# Designing a nanobody against a MoaD family protein

The target is a MoaD family protein from Eubacteriales. Its site comprises a helical face, a short stretch of strand and neighbouring loops.

Target sequence: MRNSRSWVCKMPRGGWLGMMGLNEGKDSMVTISVVFQGNYRLLTGQGRVEIQLPQGSSVNDLIAYLADRYGGDLRDQLIDPGTGKVWSLMALAVNGKILNSVEKFSLILKTGDEVLFLPPALGG

Starting nanobody: QVQLQESGGGLVQAGGSLRLSCAASGGTFSINIMAWFRQAPGKAREFAAGIRWVTGITDYEDSVKGRFTISRDNAKNTMYLQMNSLKPEDTAVYYCAALDSLYRLKDITEDTVAYWGKGTQVTVSS

The structures and binding effects here, however plausible, are computed rather than measured. Numbering runs sequentially along each chain, without an antibody scheme. Every change is to the binder, and each variant is built on and compared with the baseline, the best design so far.

1. Problem: Does threonine 55 to serine give better predicted affinity than the baseline? Solution: No, far poorer. In CDR2, Thr55 rests against the target's Tyr65, whereas serine only grazes target Pro54. The binder shifts, and its Tyr103 loses a hydrogen bond to target Gly82. Threonine's methyl group probably supplies useful packing.

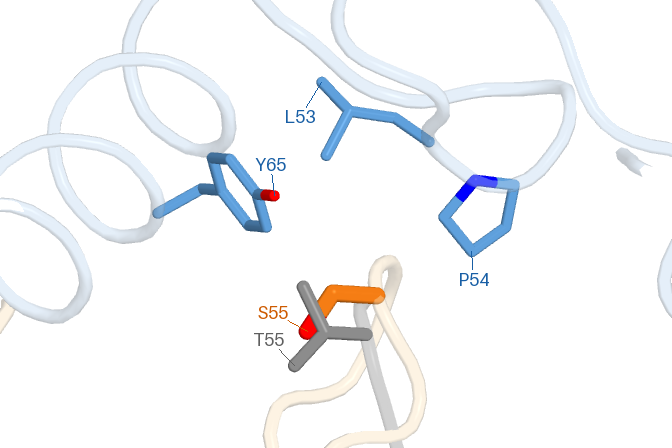
Threonine 55 to serine near target Leu53, Pro54 and Tyr65, with the old side chain gray, the new orange and target residues blue. Only one of the repeated predictions is pictured each time, with dashes for its possible hydrogen bonds; only those that persist from model to model count as bonds in the text.

2. Problem: If leucine 102 to glycine is introduced, does predicted binding go down? Solution: Yes, sharply. In CDR3, Leu102 packs against target Ile79 while its backbone hydrogen-bonds to target Arg75 and Gly84. Glycine yields no reliable pose, plausibly because it removes hydrophobic bulk and makes the loop more flexible.

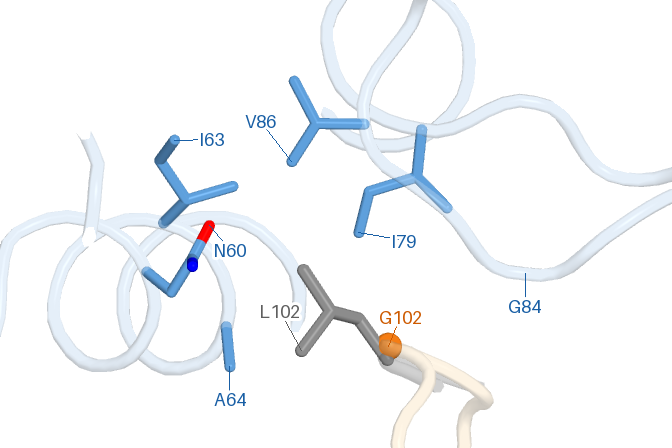
Leucine 102 to glycine, overlaid on the earlier pose near target Ile79 and Gly84.

3. Problem: Classify the joint effect on predicted binding of asparagine 32 to arginine, arginine 52 to histidine, threonine 58 to valine and aspartate 100 to asparagine. Solution: Greatly decreased. The binder has no dependable placement. Histidine is unlikely to keep Arg52's salt bridge from CDR2 to target Asp68, though the other changes, at positions with little contact, may contribute.

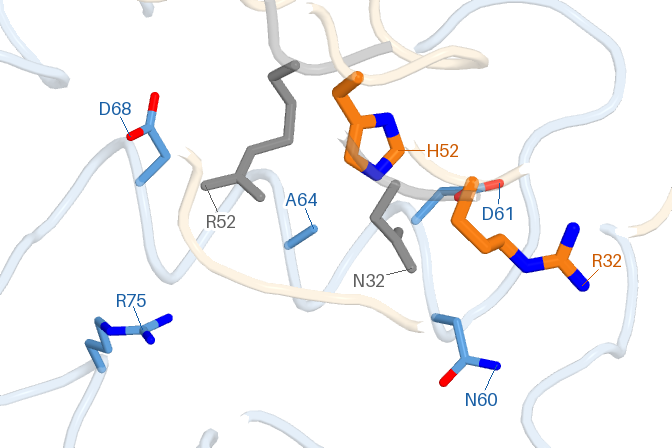
Arginine 52 to histidine and asparagine 32 to arginine near target Asp61 and Asp68.

4. Problem: Does tyrosine 103 to arginine tighten or loosen the modelled complex? Solution: Neither; it is about unchanged. Both CDR3 residues hydrogen-bond to the target's Gly82 backbone and lie against its Gly84, suggesting some tolerance here. The pose shifts, losing packing on target Thr83 and between binder Ser101 and target Gly84. The baseline stays.

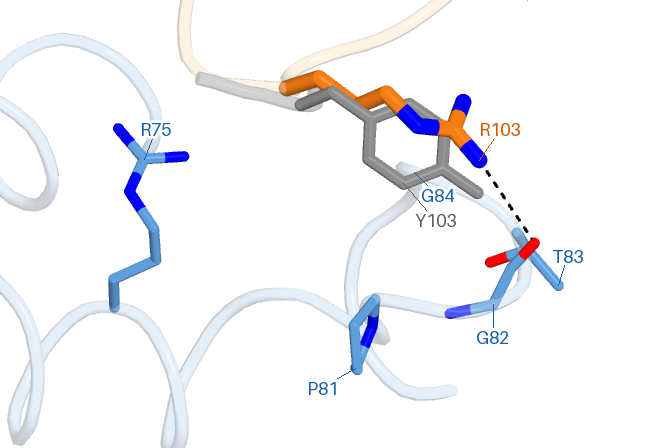
Tyrosine 103 to arginine near target Gly82, Thr83 and Gly84.

5. Problem: Say whether aspartate 59 to arginine improves predicted affinity. Solution: No, it drops steeply. Binder Asp59, in CDR2, has no steady target contact, so the contacts do not explain why reversing its charge leaves the pose uncertain.

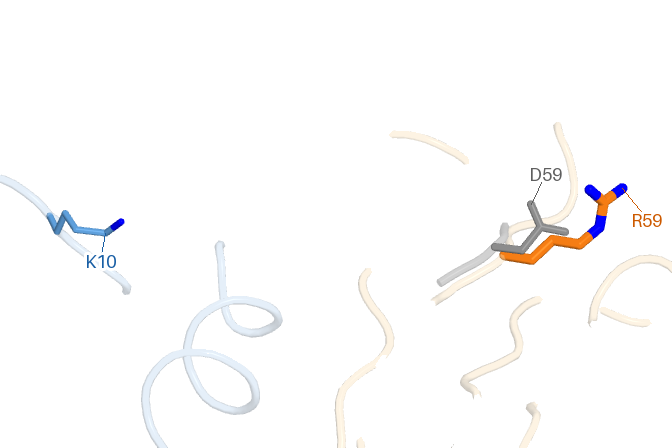
Aspartate 59 to arginine, shown with target Lys10.

6. Problem: Which is predicted to bind more tightly, the arginine 104 to threonine variant or the baseline? Solution: The baseline, by far. In CDR3, Arg104 leans on target Arg75 despite their like charges. Threonine gives no trustworthy pose, so the long side chain may contribute more than the repulsion costs.

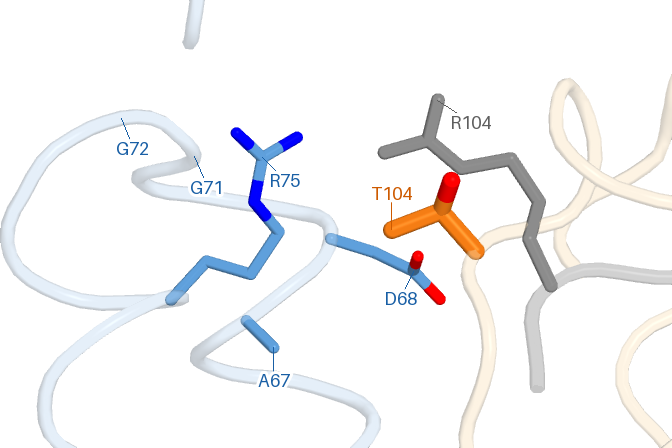
Arginine 104 to threonine near target Asp68 and Arg75.

7. Problem: Do arginine 52 to aspartate, isoleucine 57 to leucine, aspartate 59 to tyrosine and aspartate 100 to glutamine give better predicted affinity? Solution: No, far poorer. Target Asp68 pairs with binder Arg52 and touches binder Ile57 in the baseline, while the variant finds no settled position. An aspartate facing that acid would probably be repelled, but no change is isolated.

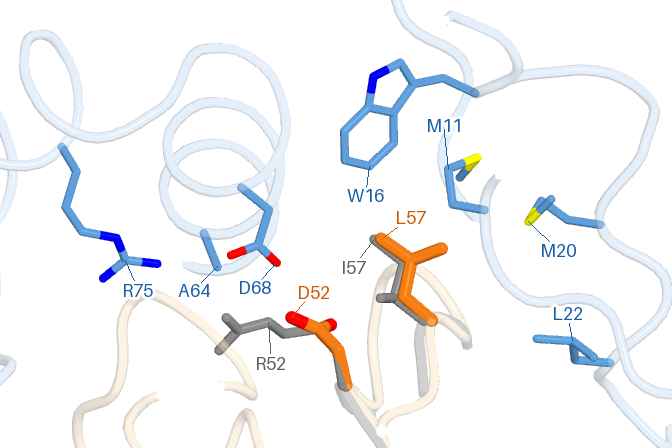
Arginine 52 to aspartate and isoleucine 57 to leucine, overlaid on the earlier pose near target Asp68.

8. Problem: With threonine 55 to lysine, does predicted binding go down? Solution: Yes, it plunges. Threonine's contact with target Tyr65 gives way to an unresolved pose. Although target Asp61 is nearby, this partly nonpolar patch may accommodate a long, charged side chain poorly.

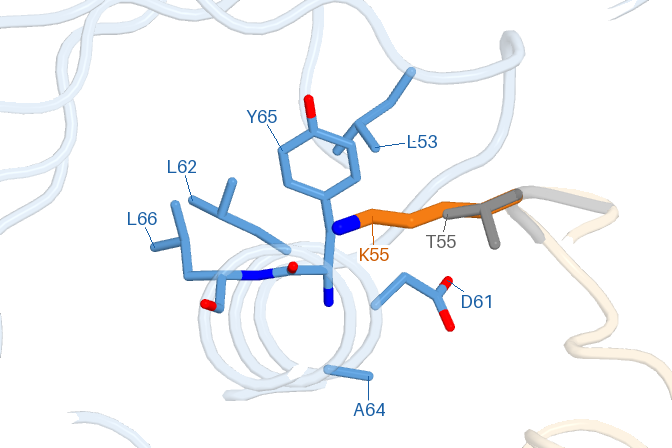
Threonine 55 to lysine, overlaid on the earlier pose near target Asp61 and Tyr65.

9. Problem: Classify the effect of aspartate 100 to serine plus leucine 102 to proline on predicted binding. Solution: Greatly decreased. No convincing complex emerges. Binder Asp100 only brushes target Lys85, whereas binder Leu102 uses both side chain and backbone. Proline, rigid and lacking an amide hydrogen, is the likelier but unproven cause.

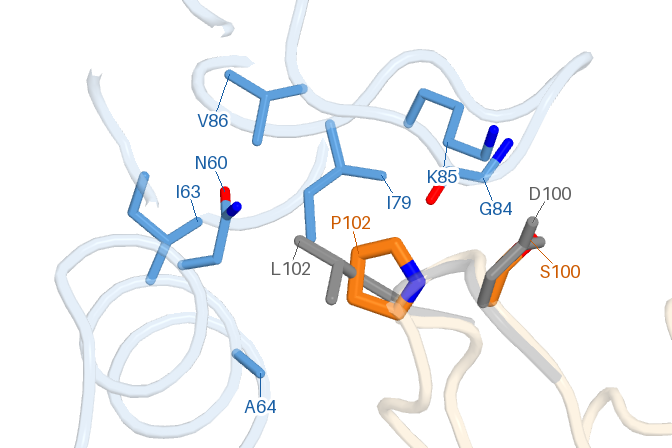
Leucine 102 to proline and aspartate 100 to serine, overlaid on the earlier pose near target Ile79 and Lys85.

10. Problem: Do phenylalanine 29 to aspartate and tyrosine 103 to arginine tighten or loosen the modelled complex? Solution: They tighten it, and both carry forward. Binder Arg103 hydrogen-bonds to the target's backbone at Pro81 and Thr83 as well as Gly82. In the shifted pose, binder Val54 and Leu102 gain packing on target Ser57 and Asn60 respectively, while binder Thr55 leaves target Tyr65. Since the arginine alone is neutral, the CDR1 change at 29 appears to matter, though neither residue there steadily touches the target.

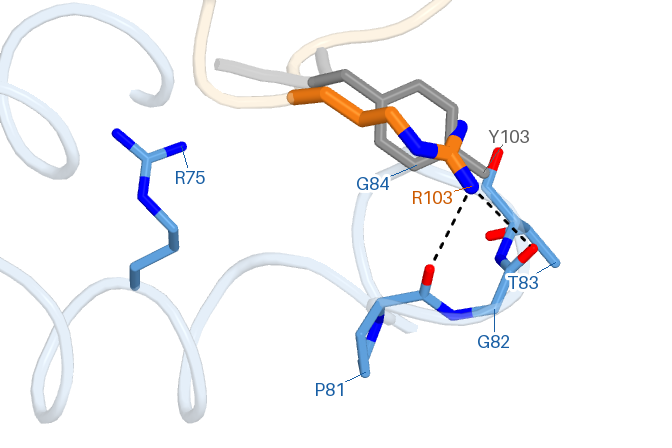
Tyrosine 103 to arginine near target Pro81, Gly82 and Thr83.

11. Problem: Say whether threonine 55 to serine, threonine 58 to isoleucine, leucine 102 to phenylalanine and arginine 103 to aspartate improve predicted affinity. Solution: No, it falls heavily. The pose becomes unreliable. Phenylalanine may crowd leucine's niche among target Asn60, Ala64 and Ile79, and aspartate's side chain cannot donate arginine's hydrogen bonds. The serine is also harmful alone in variant 1, so blame may be shared.

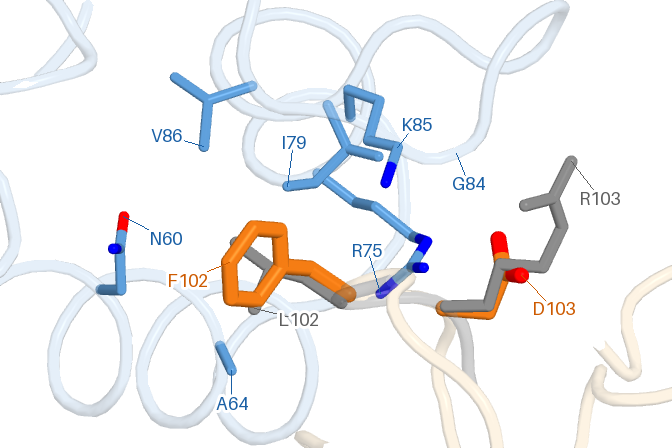
Leucine 102 to phenylalanine and arginine 103 to aspartate near target Ile79 and Gly84.

12. Problem: Compare the baseline with a variant carrying isoleucine 51 to phenylalanine, threonine 55 to proline, aspartate 100 to isoleucine and leucine 102 to threonine: which has tighter predicted binding? Solution: The baseline, by a wide margin. Its Asp100 now forms a salt bridge with target Lys85, which isoleucine cannot, and threonine offers target Ile79 less hydrophobic surface. Any of the changes could underlie the variant's uncertain placement.

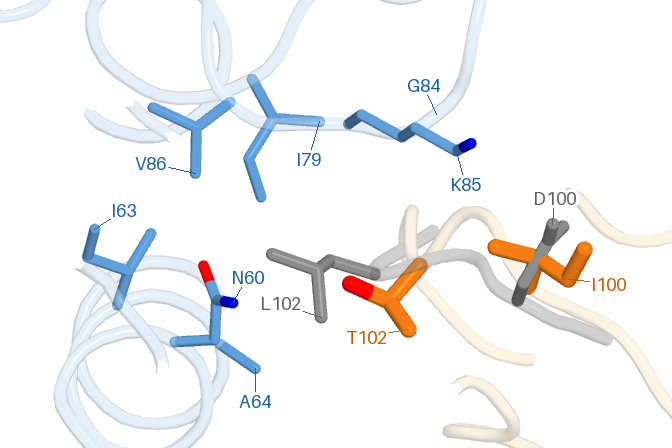
Leucine 102 to threonine and aspartate 100 to isoleucine, overlaid on the earlier pose near target Ile79 and Lys85.

13. Problem: Do threonine 28 to isoleucine, isoleucine 57 to threonine, arginine 103 to tyrosine and isoleucine 108 to leucine give better predicted affinity? Solution: Yes, and all four join the baseline. The pose shifts, and the restored tyrosine bonds to the target's Gly82 and Thr83 backbone, giving up Pro81 but adding packing on Thr83. Binder positions 28 and 108 make no steady contact and 57 only skims target Asp68, so the source of the gain is unclear.

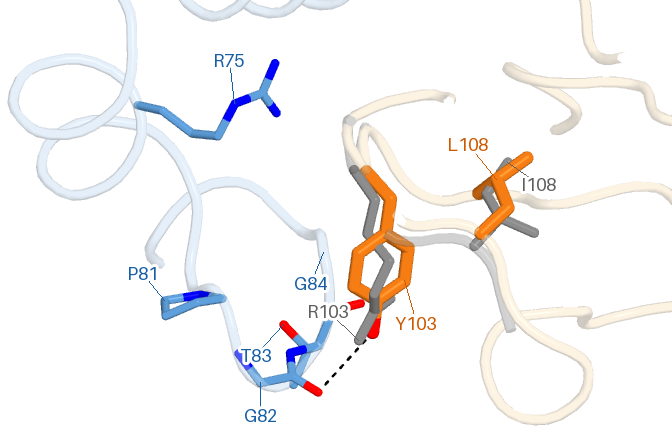
Arginine 103 to tyrosine and isoleucine 108 to leucine, shown with target Gly82, Thr83 and Gly84.

14. Problem: If threonine 55 to leucine is introduced, does predicted binding go down? Solution: No, it goes up, and leucine is kept. Threonine now rests on target Pro54, whereas leucine reaches Asp61, Ala64 and Tyr65 on the target helix, probably filling that patch better with its nonpolar bulk. As the binder shifts, its Tyr103 gains a hydrogen bond to the target's Gly84 backbone, and its Arg104 stops packing against target Arg75.

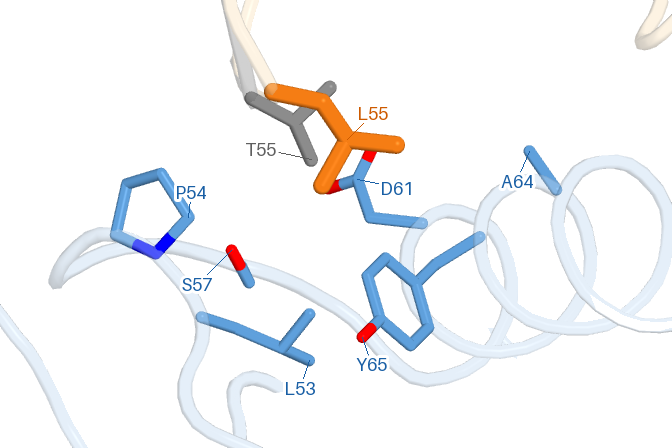
Threonine 55 to leucine near target Asp61, Ala64 and Tyr65.

15. Problem: Classify the effect of arginine 52 to asparagine plus serine 101 to leucine on predicted binding. Solution: Greatly decreased. The binder cannot be placed reliably. Short, neutral asparagine cannot replace the salt bridge to target Asp68, and leucine may be too bulky where serine meets target Gly84. Either could be responsible.

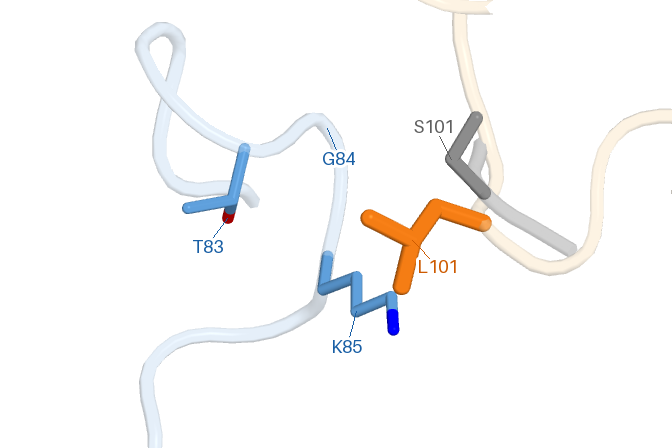
Serine 101 to leucine, overlaid on the earlier pose near target Thr83, Gly84 and Lys85.

16. Problem: Does leucine 55 to lysine tighten or loosen the modelled complex? Solution: It loosens it greatly. Leucine's fit against target Asp61, Ala64 and Tyr65 is replaced by no definite pose. As in variant 8, the cost of partly burying a charge is a plausible reason.

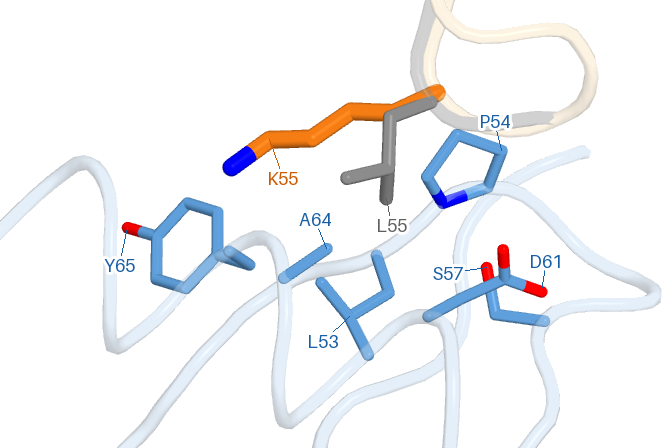
Leucine 55 to lysine, overlaid on the earlier pose near target Ala64 and Tyr65.

17. Problem: Say whether leucine 55 to tyrosine with arginine 104 to leucine improves predicted affinity. Solution: No, it drops sharply. Tyrosine adds hydrogen bonds to target Ala64, Tyr65 and Asp68, and the new leucine touches target Ala67 and Arg75. In the shifted pose, target Arg75 gains a salt bridge with binder Asp107 but loses its bond to the binder's Leu102 backbone. The added contacts look favorable and do not explain the drop.

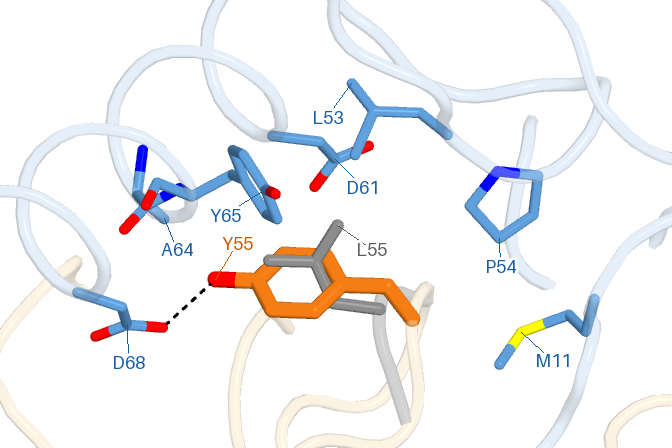
Leucine 55 to tyrosine near target Tyr65 and Asp68, with the old binder overlaid on the new pose.

18. Problem: Which is predicted to bind more tightly, the baseline or a variant with leucine 55 to threonine, aspartate 100 to asparagine, leucine 102 to glycine and leucine 108 to isoleucine? Solution: The baseline, by far. The variant moves to another surface, its Thr55 meeting target Val35, Glu114 and Leu116. Giving up packing on target Ile79 and the helix, along with the bridge to target Lys85, probably unseats it.

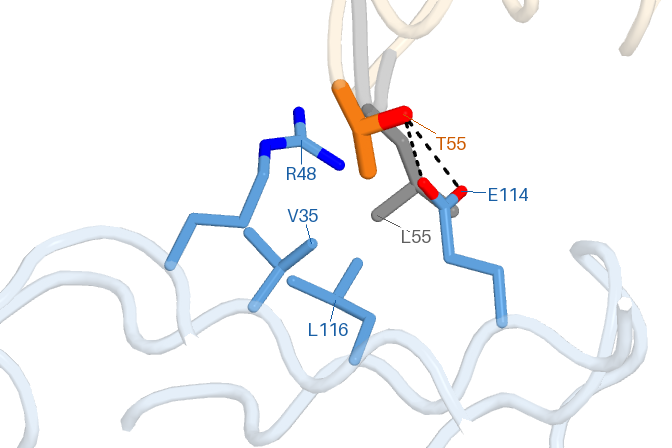
Leucine 55 to threonine near target Val35, Glu114 and Leu116, with the old binder overlaid on the new pose.

The best design is variant 14, predicted to bind far better than the start, with a confidently modelled interface. Its new residues are Ile28, Asp29, Leu55, Thr57 and Leu108.

Final sequence: QVQLQESGGGLVQAGGSLRLSCAASGGIDSINIMAWFRQAPGKAREFAAGIRWVLGTTDYEDSVKGRFTISRDNAKNTMYLQMNSLKPEDTAVYYCAALDSLYRLKDLTEDTVAYWGKGTQVTVSS

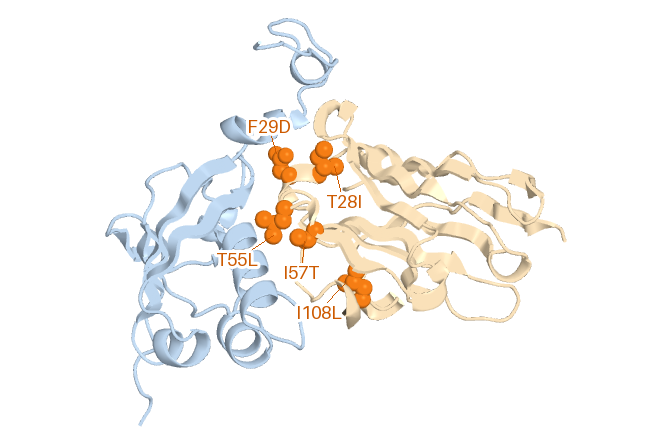
The final complex, with the target pale blue, the binder pale orange and side chains differing from the start as orange spheres.

The predictions favor a binder that holds the target's helix with CDR2 and the nearby loop with CDR3. In CDR2, they favor arginine at 52 for target Asp68, valine at 54 against target Ser57 and Asp61, and nonpolar leucine at 55 against target Ala64 and Tyr65. In CDR3, they favor an acid at 100 for target Lys85, a small residue at 101, leucine at 102 for target Ile79, a hydrogen-bond donor such as tyrosine or arginine at 103, and arginine at 104. Support is clearest at binder positions 55 and 102, since 52, 100 and 101 change only in combinations and 54 is never varied. The predictions disfavor serine or lysine at 55, arginine at 59, glycine at 102 and threonine at 104.